Researcher: The target is a Sphingobium YybH family protein: MKTKYTAGLIPIALAFAAPGVSAEVPGSAGQKDLVSAHAAWLARVNANDQVEGVKDFTDDALIVGGEGPIVEGRDAVRDYVAILGGRPGFNVAFDLERATVSSDGAIGYVIGSAMITSLDSNRRRVGGRVRLLTVWRKIDGVWKCYIDAPLSVPS

The starting design is a 77-residue minibinder: MKLNSEAMIYLKDFLSGDFDDEEFEKLLKELKDIEGEFNPQEKIVFFILQRLFDFYKKTKDKDLREFLKEIFRAAVD

Structure prediction before any mutation:
């Protein structure tokens, strides 16, 4: 009885109290939070979670790139996200190159390589790799995407 | 990134140095007049810079201004 109580509390309490919460440098925590928000955004894109996915953007967000007009504002971003997420097998795989947050913690950017694919009518995976820049703003303690911009089309 | 036009190459060099807001705004206006000559990648970069320049022009915080310059340079790199 007492041995079970002591063993269960000591390992759990030490793990909970010590390693992950208080050890982070504030600037390091800001960059980690931005990277986490970016990853969660892409996970919602891949899951076609349109309701929560639109909340990842600022009210004045824009998507820059590809064919057609610039996508501006929350309603236009919602419609664009729905179209992309509705494509058969739509997937974004991202290789992080850099994430940086301003000294005041209010703005940041993420850059890396994104493999964007879907399935054509013959179930062949088509698409390509782009260099992806996203610019983020921290609004009411929450990272929101302000600019989503594929910068290049890989050869 | 492939920057094919002389004007976009000049913009990249301009962003690598010191510049004032009036010079940058004038350059962006001049580039607007010839944007039909840009390839698709250059058009994307140009639009990002125009949008971010409006934000840059309004901020007085020195550290934030330097951070935004880093983004300008990353967009053309």
């Amino acid at each position: 009885m007492k041995t079970k109580y002591t063993a269960g509390l000591i390992p759990i309490a030490l793990a909970f109290a010590a390693p992950g919460v208080s050890a982070e440098v504030p600037g390091s925590a800001g960059q980690k939070d931005l990277v986490s928000a970016h990853a969660a955004w892409l996970a919602r894109v891949n899951a076609n979670d349109q309701v929560e996915g639109v909340k990842d953007f600022t009210d004045d967000a824009l998507i820059v790139g590809g064919e057609g007009p610039i996508v501006e504002g929350r309603d236009a971003v919602r419609d664009y996200v729905a179209i992309l997420g509705g494509r058969p097998g739509f997937n974004v795989a991202f290789d992080l190159e850099r994430a940086t947050v301003s000294s005041d913690g209010a703005i940041g950017y993420v850059i890396g390589s994104a493999m964007i694919t879907s399935l054509d009518s013959n179930r062949r995976r088509v698409g390509g790799r782009v260099r992806l820049l996203t610019v983020w703003r921290k609004i009411d303690g929450v990272w929101k995407c302000y600019i989503d911009a594929p910068l290049s089309v890989p050869s | 990134m492939k920057l094919n036009s002389e004007a976009m190459i000049y913009l990249k060099d301009f962003l690598s140095g010191d510049f004032d807001d009036e010079e940058f705004e004038k350059l962006l206006k001049e580039l607007k007049d010839i944007e039909g000559e840009f390839n698709p990648q250059e058009k994307i970069v140009f639009f990002i810079l125009q949008r971010l320049f409006d934000f840059y022009k309004k901020t007085k915080d020195k550290d934030l201004r330097e951070f935004l310059k880093e983004i300008f340079r990353a967009a053309v790199d």

How does it sit?

Modeller: Every structure and binding outcome here is computed, and none is measured. Binder helices 3 and 4 lie across the target's strands. On helix 3, I44, F47 and I48 gather around target V64, while R51 forms a salt bridge with target E72. On helix 4, F67, E70 and I71 meet target Y109.

Researcher: Binder F67 covers target T100 to S102 and I107 to Y109, and I71 touches target Y109 and V135. What do F67→L and I71→Q do?

Modeller: The variant scores far below the start. It has no reliable predicted placement, so lost hydrophobic packing is only a plausible explanation.

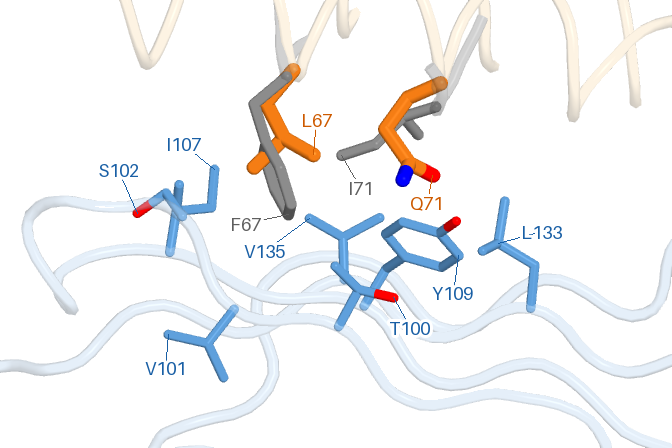
F67→L and I71→Q overlaid on the earlier pose, with old side chains gray, new ones orange and target residues, including Y109 and V135, blue. Only one of the repeated predictions is pictured each time, with dashes for its possible hydrogen bonds; the description keeps to bonds found in a majority of the models.

Researcher: And F67→N alone, on that same patch?

Modeller: It is predicted to impair binding. N67 reaches only target Y109, suggesting that a small polar amide cannot replace the ring's broad coverage.

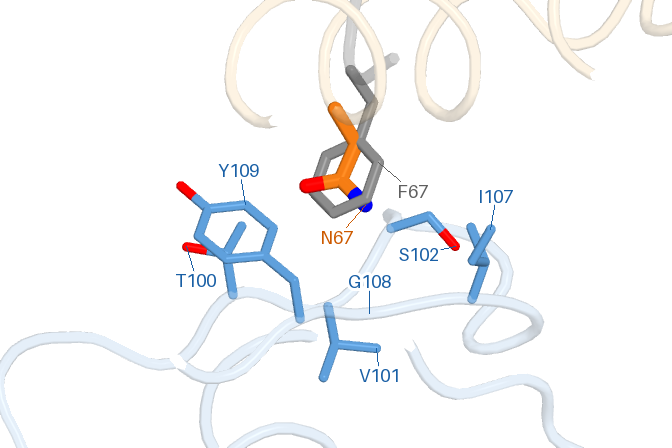
F67→N with target T100, I107 and Y109.

Researcher: Binder F47 touches target L62, V64 and I70, and A74 makes a backbone hydrogen bond to target R131. What about F47→L and A74→V with I71→Q?

Modeller: That scores below the start. The binder shifts, L47 keeps only target L62, Q71 keeps only target Y109, and V74 grazes the surface. Thinner packing may be responsible, but no mutation is isolated.

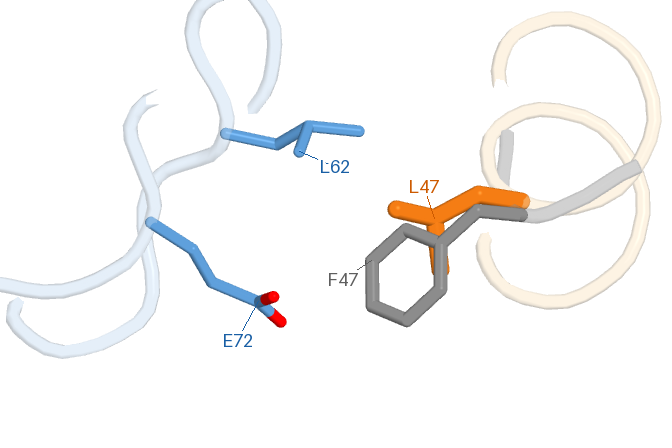
F47→L with target L62 and E72, the old binder overlaid on the new pose.

Researcher: Binder I48 rests on target V64 and A149. How does I48→V fare?

Modeller: It scores far above the start and becomes the current lead. V48 meets target I147, as does binder R51, while binder F55 and L64 gain target I107. Removing one carbon probably lets both helices settle better against the sheet.

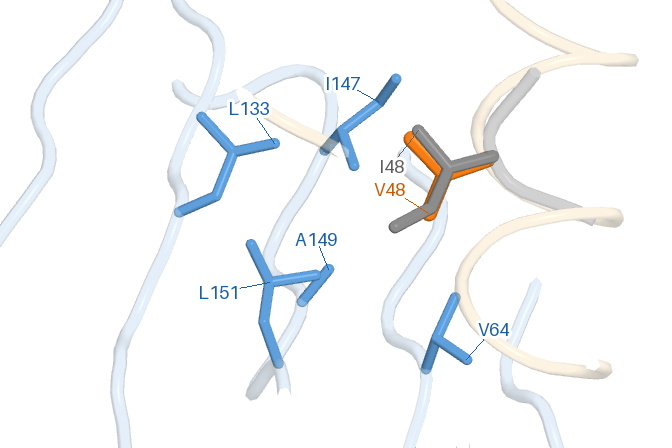
I48→V with target V64, I147 and A149.

Researcher: Binder F47 now touches target L62, I70 and E72, and E70 hydrogen-bonds to target Y109. What of F47→S with E70→N?

Modeller: Together they are predicted to impair binding greatly. The pose moves, S47 has no stable contact, and N70 only brushes target L151. Both shorter side chains seem unable to reach the former partners.

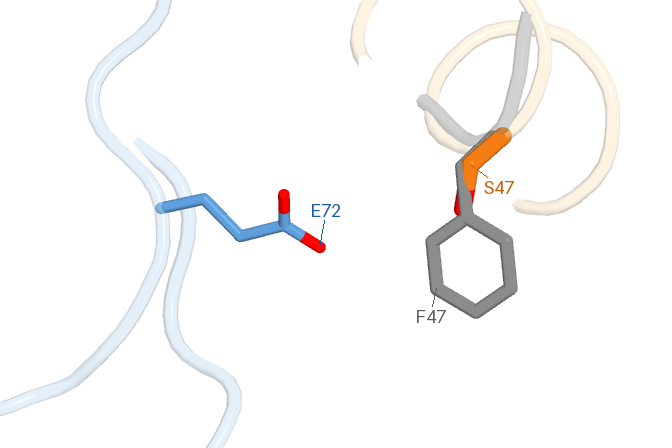
F47→S with target E72, the old binder overlaid on the new pose.

Researcher: Suppose F47→Q instead, with I44→V, where the isoleucine lies against target V64, G65 and G66?

Modeller: This scores above the current lead, and both mutations are kept. V44 retains target V64 and G65, Q47 lies against target V64 and I70, and binder D63 gains a hydrogen bond to target S103. Glutamine may be long enough to pack without a ring, though either mutation could supply the gain.

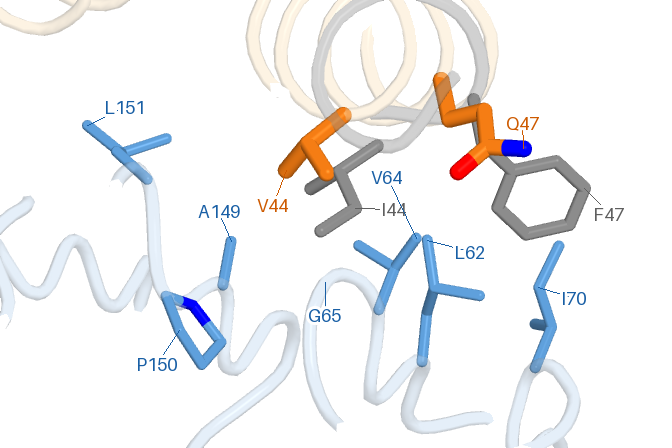
I44→V and F47→Q with target V64, G65 and I70.

Researcher: Binder D63 also sits beside the like-charged target D104, while F67 and E70 hold target Y109. What happens with D63→W, F67→K and E70→Y?

Modeller: The variant scores below the current lead. W63 takes over the phenylalanine's patch, but K67 and Y70 hardly reach the target. The replacement ring apparently cannot offset what those two positions give up.

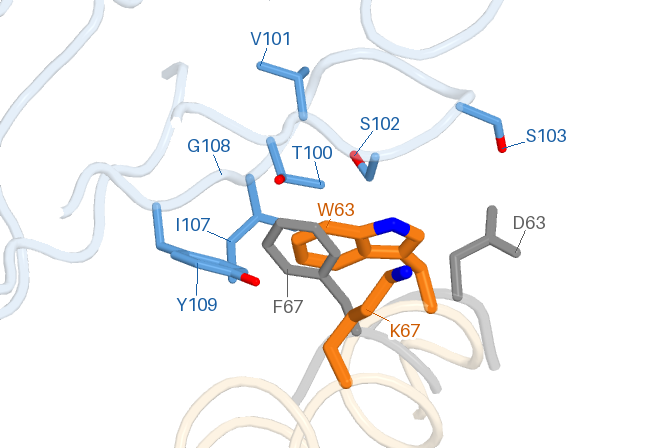
D63→W and F67→K with target T100, I107 and Y109.

Researcher: The binder's terminal D77 just brushes target R98 and R131. Does D77→E matter?

Modeller: Predicted binding is about unchanged, so D77 stays. The longer glutamate forms salt bridges with both arginines but approaches target E97, and repulsion may cancel the benefit.

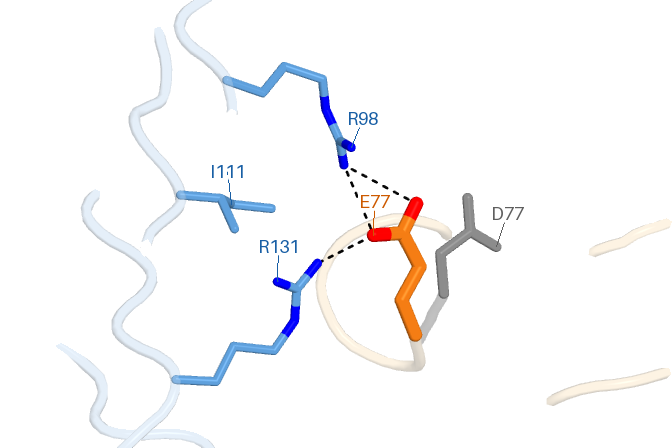
D77→E with target R98 and R131.

Researcher: Binder I71 contacts target Y109, L133 and V135, beside binder E70's hydrogen bond. What about E70→Y with I71→M?

Modeller: The pair is predicted to impair binding. Y70 only skims target Y109, and M71 misses target V135. The lost hydrogen bond is a likely contributor.

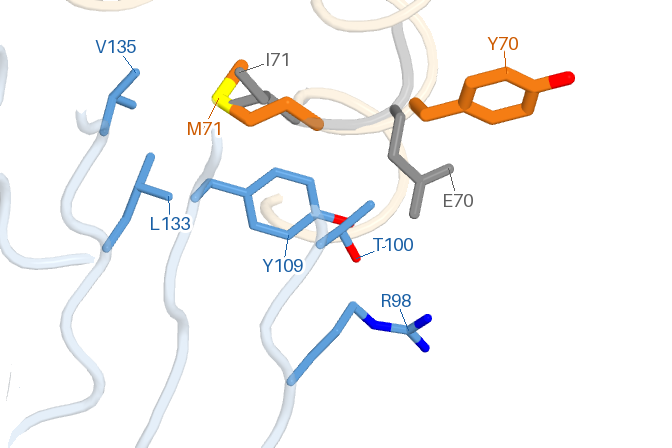
E70→Y and I71→M with target Y109, L133 and V135.

Researcher: Binder L52 rests on target I147, and D63 meets target S103 and D104. How do L52→V and D63→L do?

Modeller: They score below the current lead. The binder shifts, V52 nearly loses target I147, and L63 occupies the patch binder F67 had covered. A hydrophobic residue at 63 may compete with that ring.

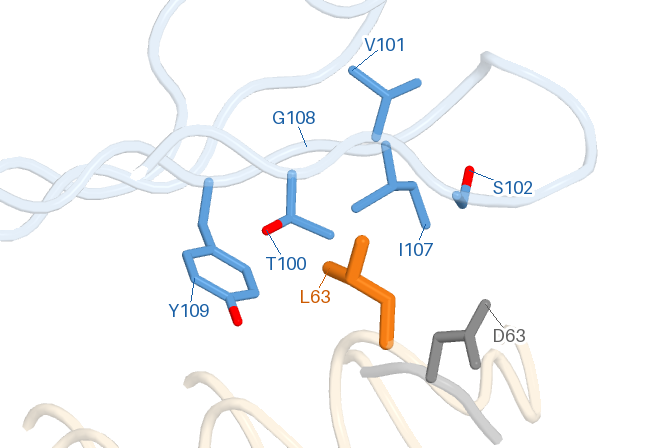
D63→L with target T100, I107 and Y109, the old binder overlaid on the new pose.

Researcher: And N4→K, in a binder loop with no lasting target contact?

Modeller: It scores about level and is not kept. Lysine finds no stable partner either, as expected away from the interface.

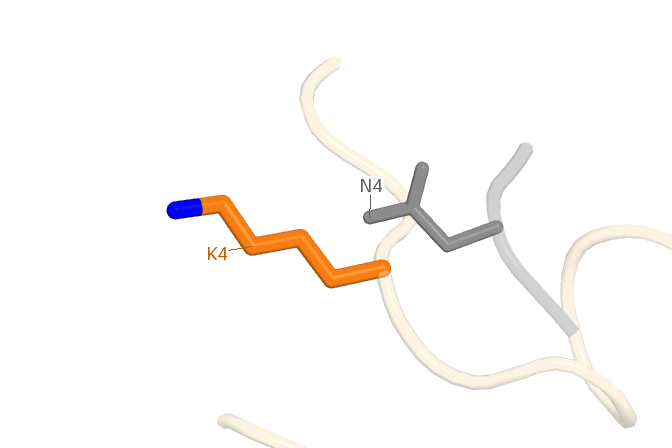
N4→K, with no target residue close enough to draw.

Researcher: What about D63→Y, beside target S103 and D104, with D77→W, near target R98 and R131?

Modeller: That scores far below the current lead. Y63 touches target S103 without the hydrogen bond, W77 finds no steady partner, and binder A75 loses its backbone hydrogen bond to target R131. Bulk at both ends may unsettle helix 4.

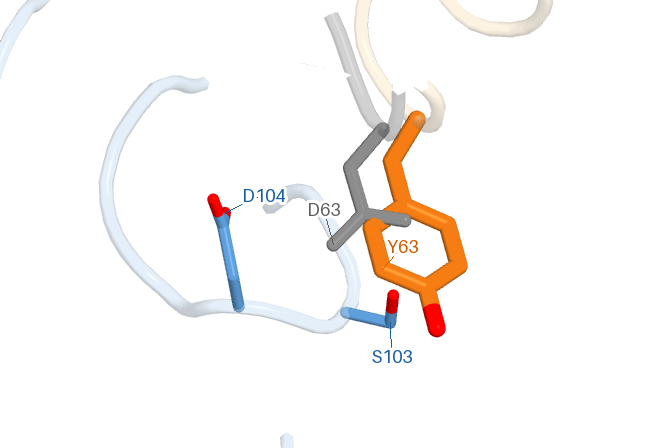
D63→Y with target S103 and D104.

Researcher: Returning to binder L52 on target I147, what does L52→P do?

Modeller: It is predicted to impair binding severely. P52 still touches target I147, but binder E70 and I71 lose target Y109. Proline lacks the backbone NH a helix needs, so it probably distorts helix 3 and displaces its neighbour.

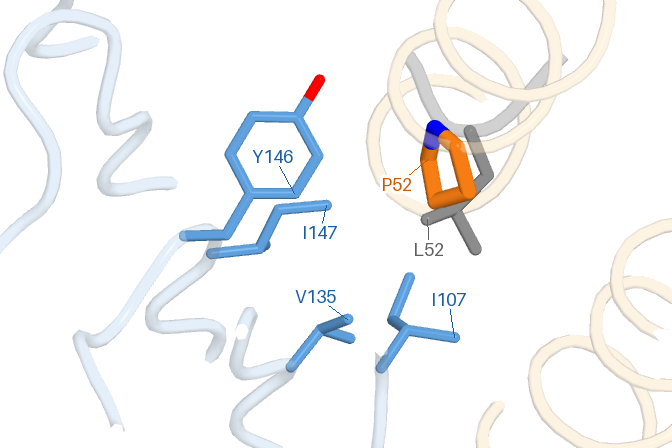
L52→P with target V135, Y146 and I147.

Researcher: Binder V45 grazes target L151, and A75 has that backbone bond to target R131. What follows from V45→I and A75→F?

Modeller: Predicted binding hardly moves, and neither is kept. I45 has no stable contact, while F75 lies against target L133 and L151. Losses elsewhere, including binder V48's contact with target I147, may offset the new packing.

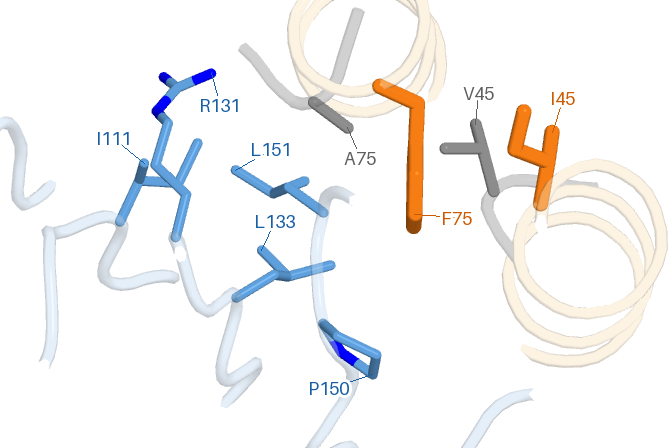
V45→I and A75→F with target R131, L133 and L151.

Researcher: And A75→I with F55→D, where the ring leans on target R137 and Y146?

Modeller: This scores about the same as the current lead, which stays. D55 forms a salt bridge with target R137 and a hydrogen bond to target Y146. I75 keeps the backbone bond and adds target L133. These gains may merely balance the lost ring and contacts given up elsewhere.

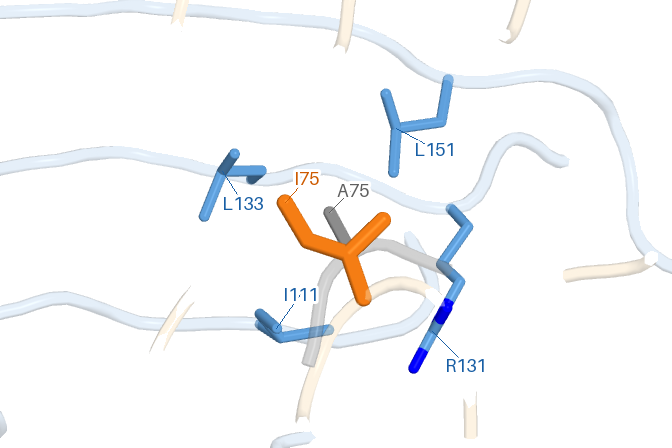
A75→I with target R131 and L133.

Researcher: Binder R51 bonds to target E72 and the backbone of target D60, D61 lies near target D104, and I71 touches target Y109, L133 and V135. What of R51→K, D61→S and I71→V?

Modeller: They are predicted to improve binding, making this the current lead. K51 preserves the arginine's contacts, S61 removes a like-charge pairing, and V71 keeps target Y109 and L133 while binder F67 gains target V135. Less repulsion or a better fit could explain it, but the effects cannot be separated.

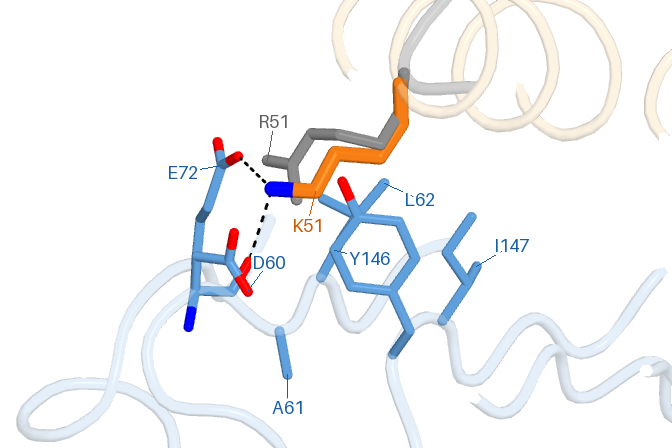
R51→K with target D60, E72 and Y146.

Researcher: Which design is best overall?

Modeller: The one carrying I44→V, F47→Q, I48→V, R51→K, D61→S and I71→V. It scores far above the start, with a confidently predicted interface: MKLNSEAMIYLKDFLSGDFDDEEFEKLLKELKDIEGEFNPQEKVVFQVLQKLFDFYKKTKSKDLREFLKEVFRAAVD

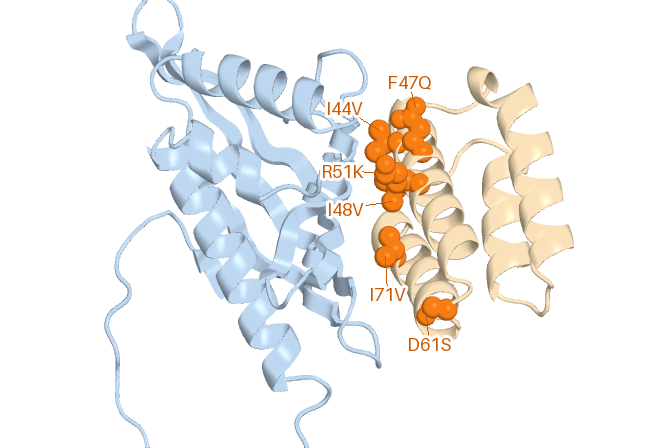
The final complex, with the target pale blue, the binder pale orange and side chains changed from the start as orange spheres.

Researcher: So what does this target want from a binder?

Modeller: The predictions favor compact hydrophobic side chains against its sheet. Valine at binder position 48 is the clearest case, while the valines at 44 and 71 arrived with other mutations. On helix 3, they also favor leucine at 52 against target I147, glutamine at 47 reaching target V64 and I70, and a positive charge at 51 facing target E72. On helix 4, they favor phenylalanine at 67 spread over target I107 to Y109, and glutamate at 70 hydrogen-bonding to that tyrosine. A neutral residue at binder 61 may suit the nearby target D104, and binder positions 4, 55 and 75 appear more tolerant.

They disfavor proline within helix 3 and losing the ring at 67. Judging only from combined mutations, they also disfavor replacing binder E70, putting glutamine at 71, or placing a bulky hydrophobic residue at 63.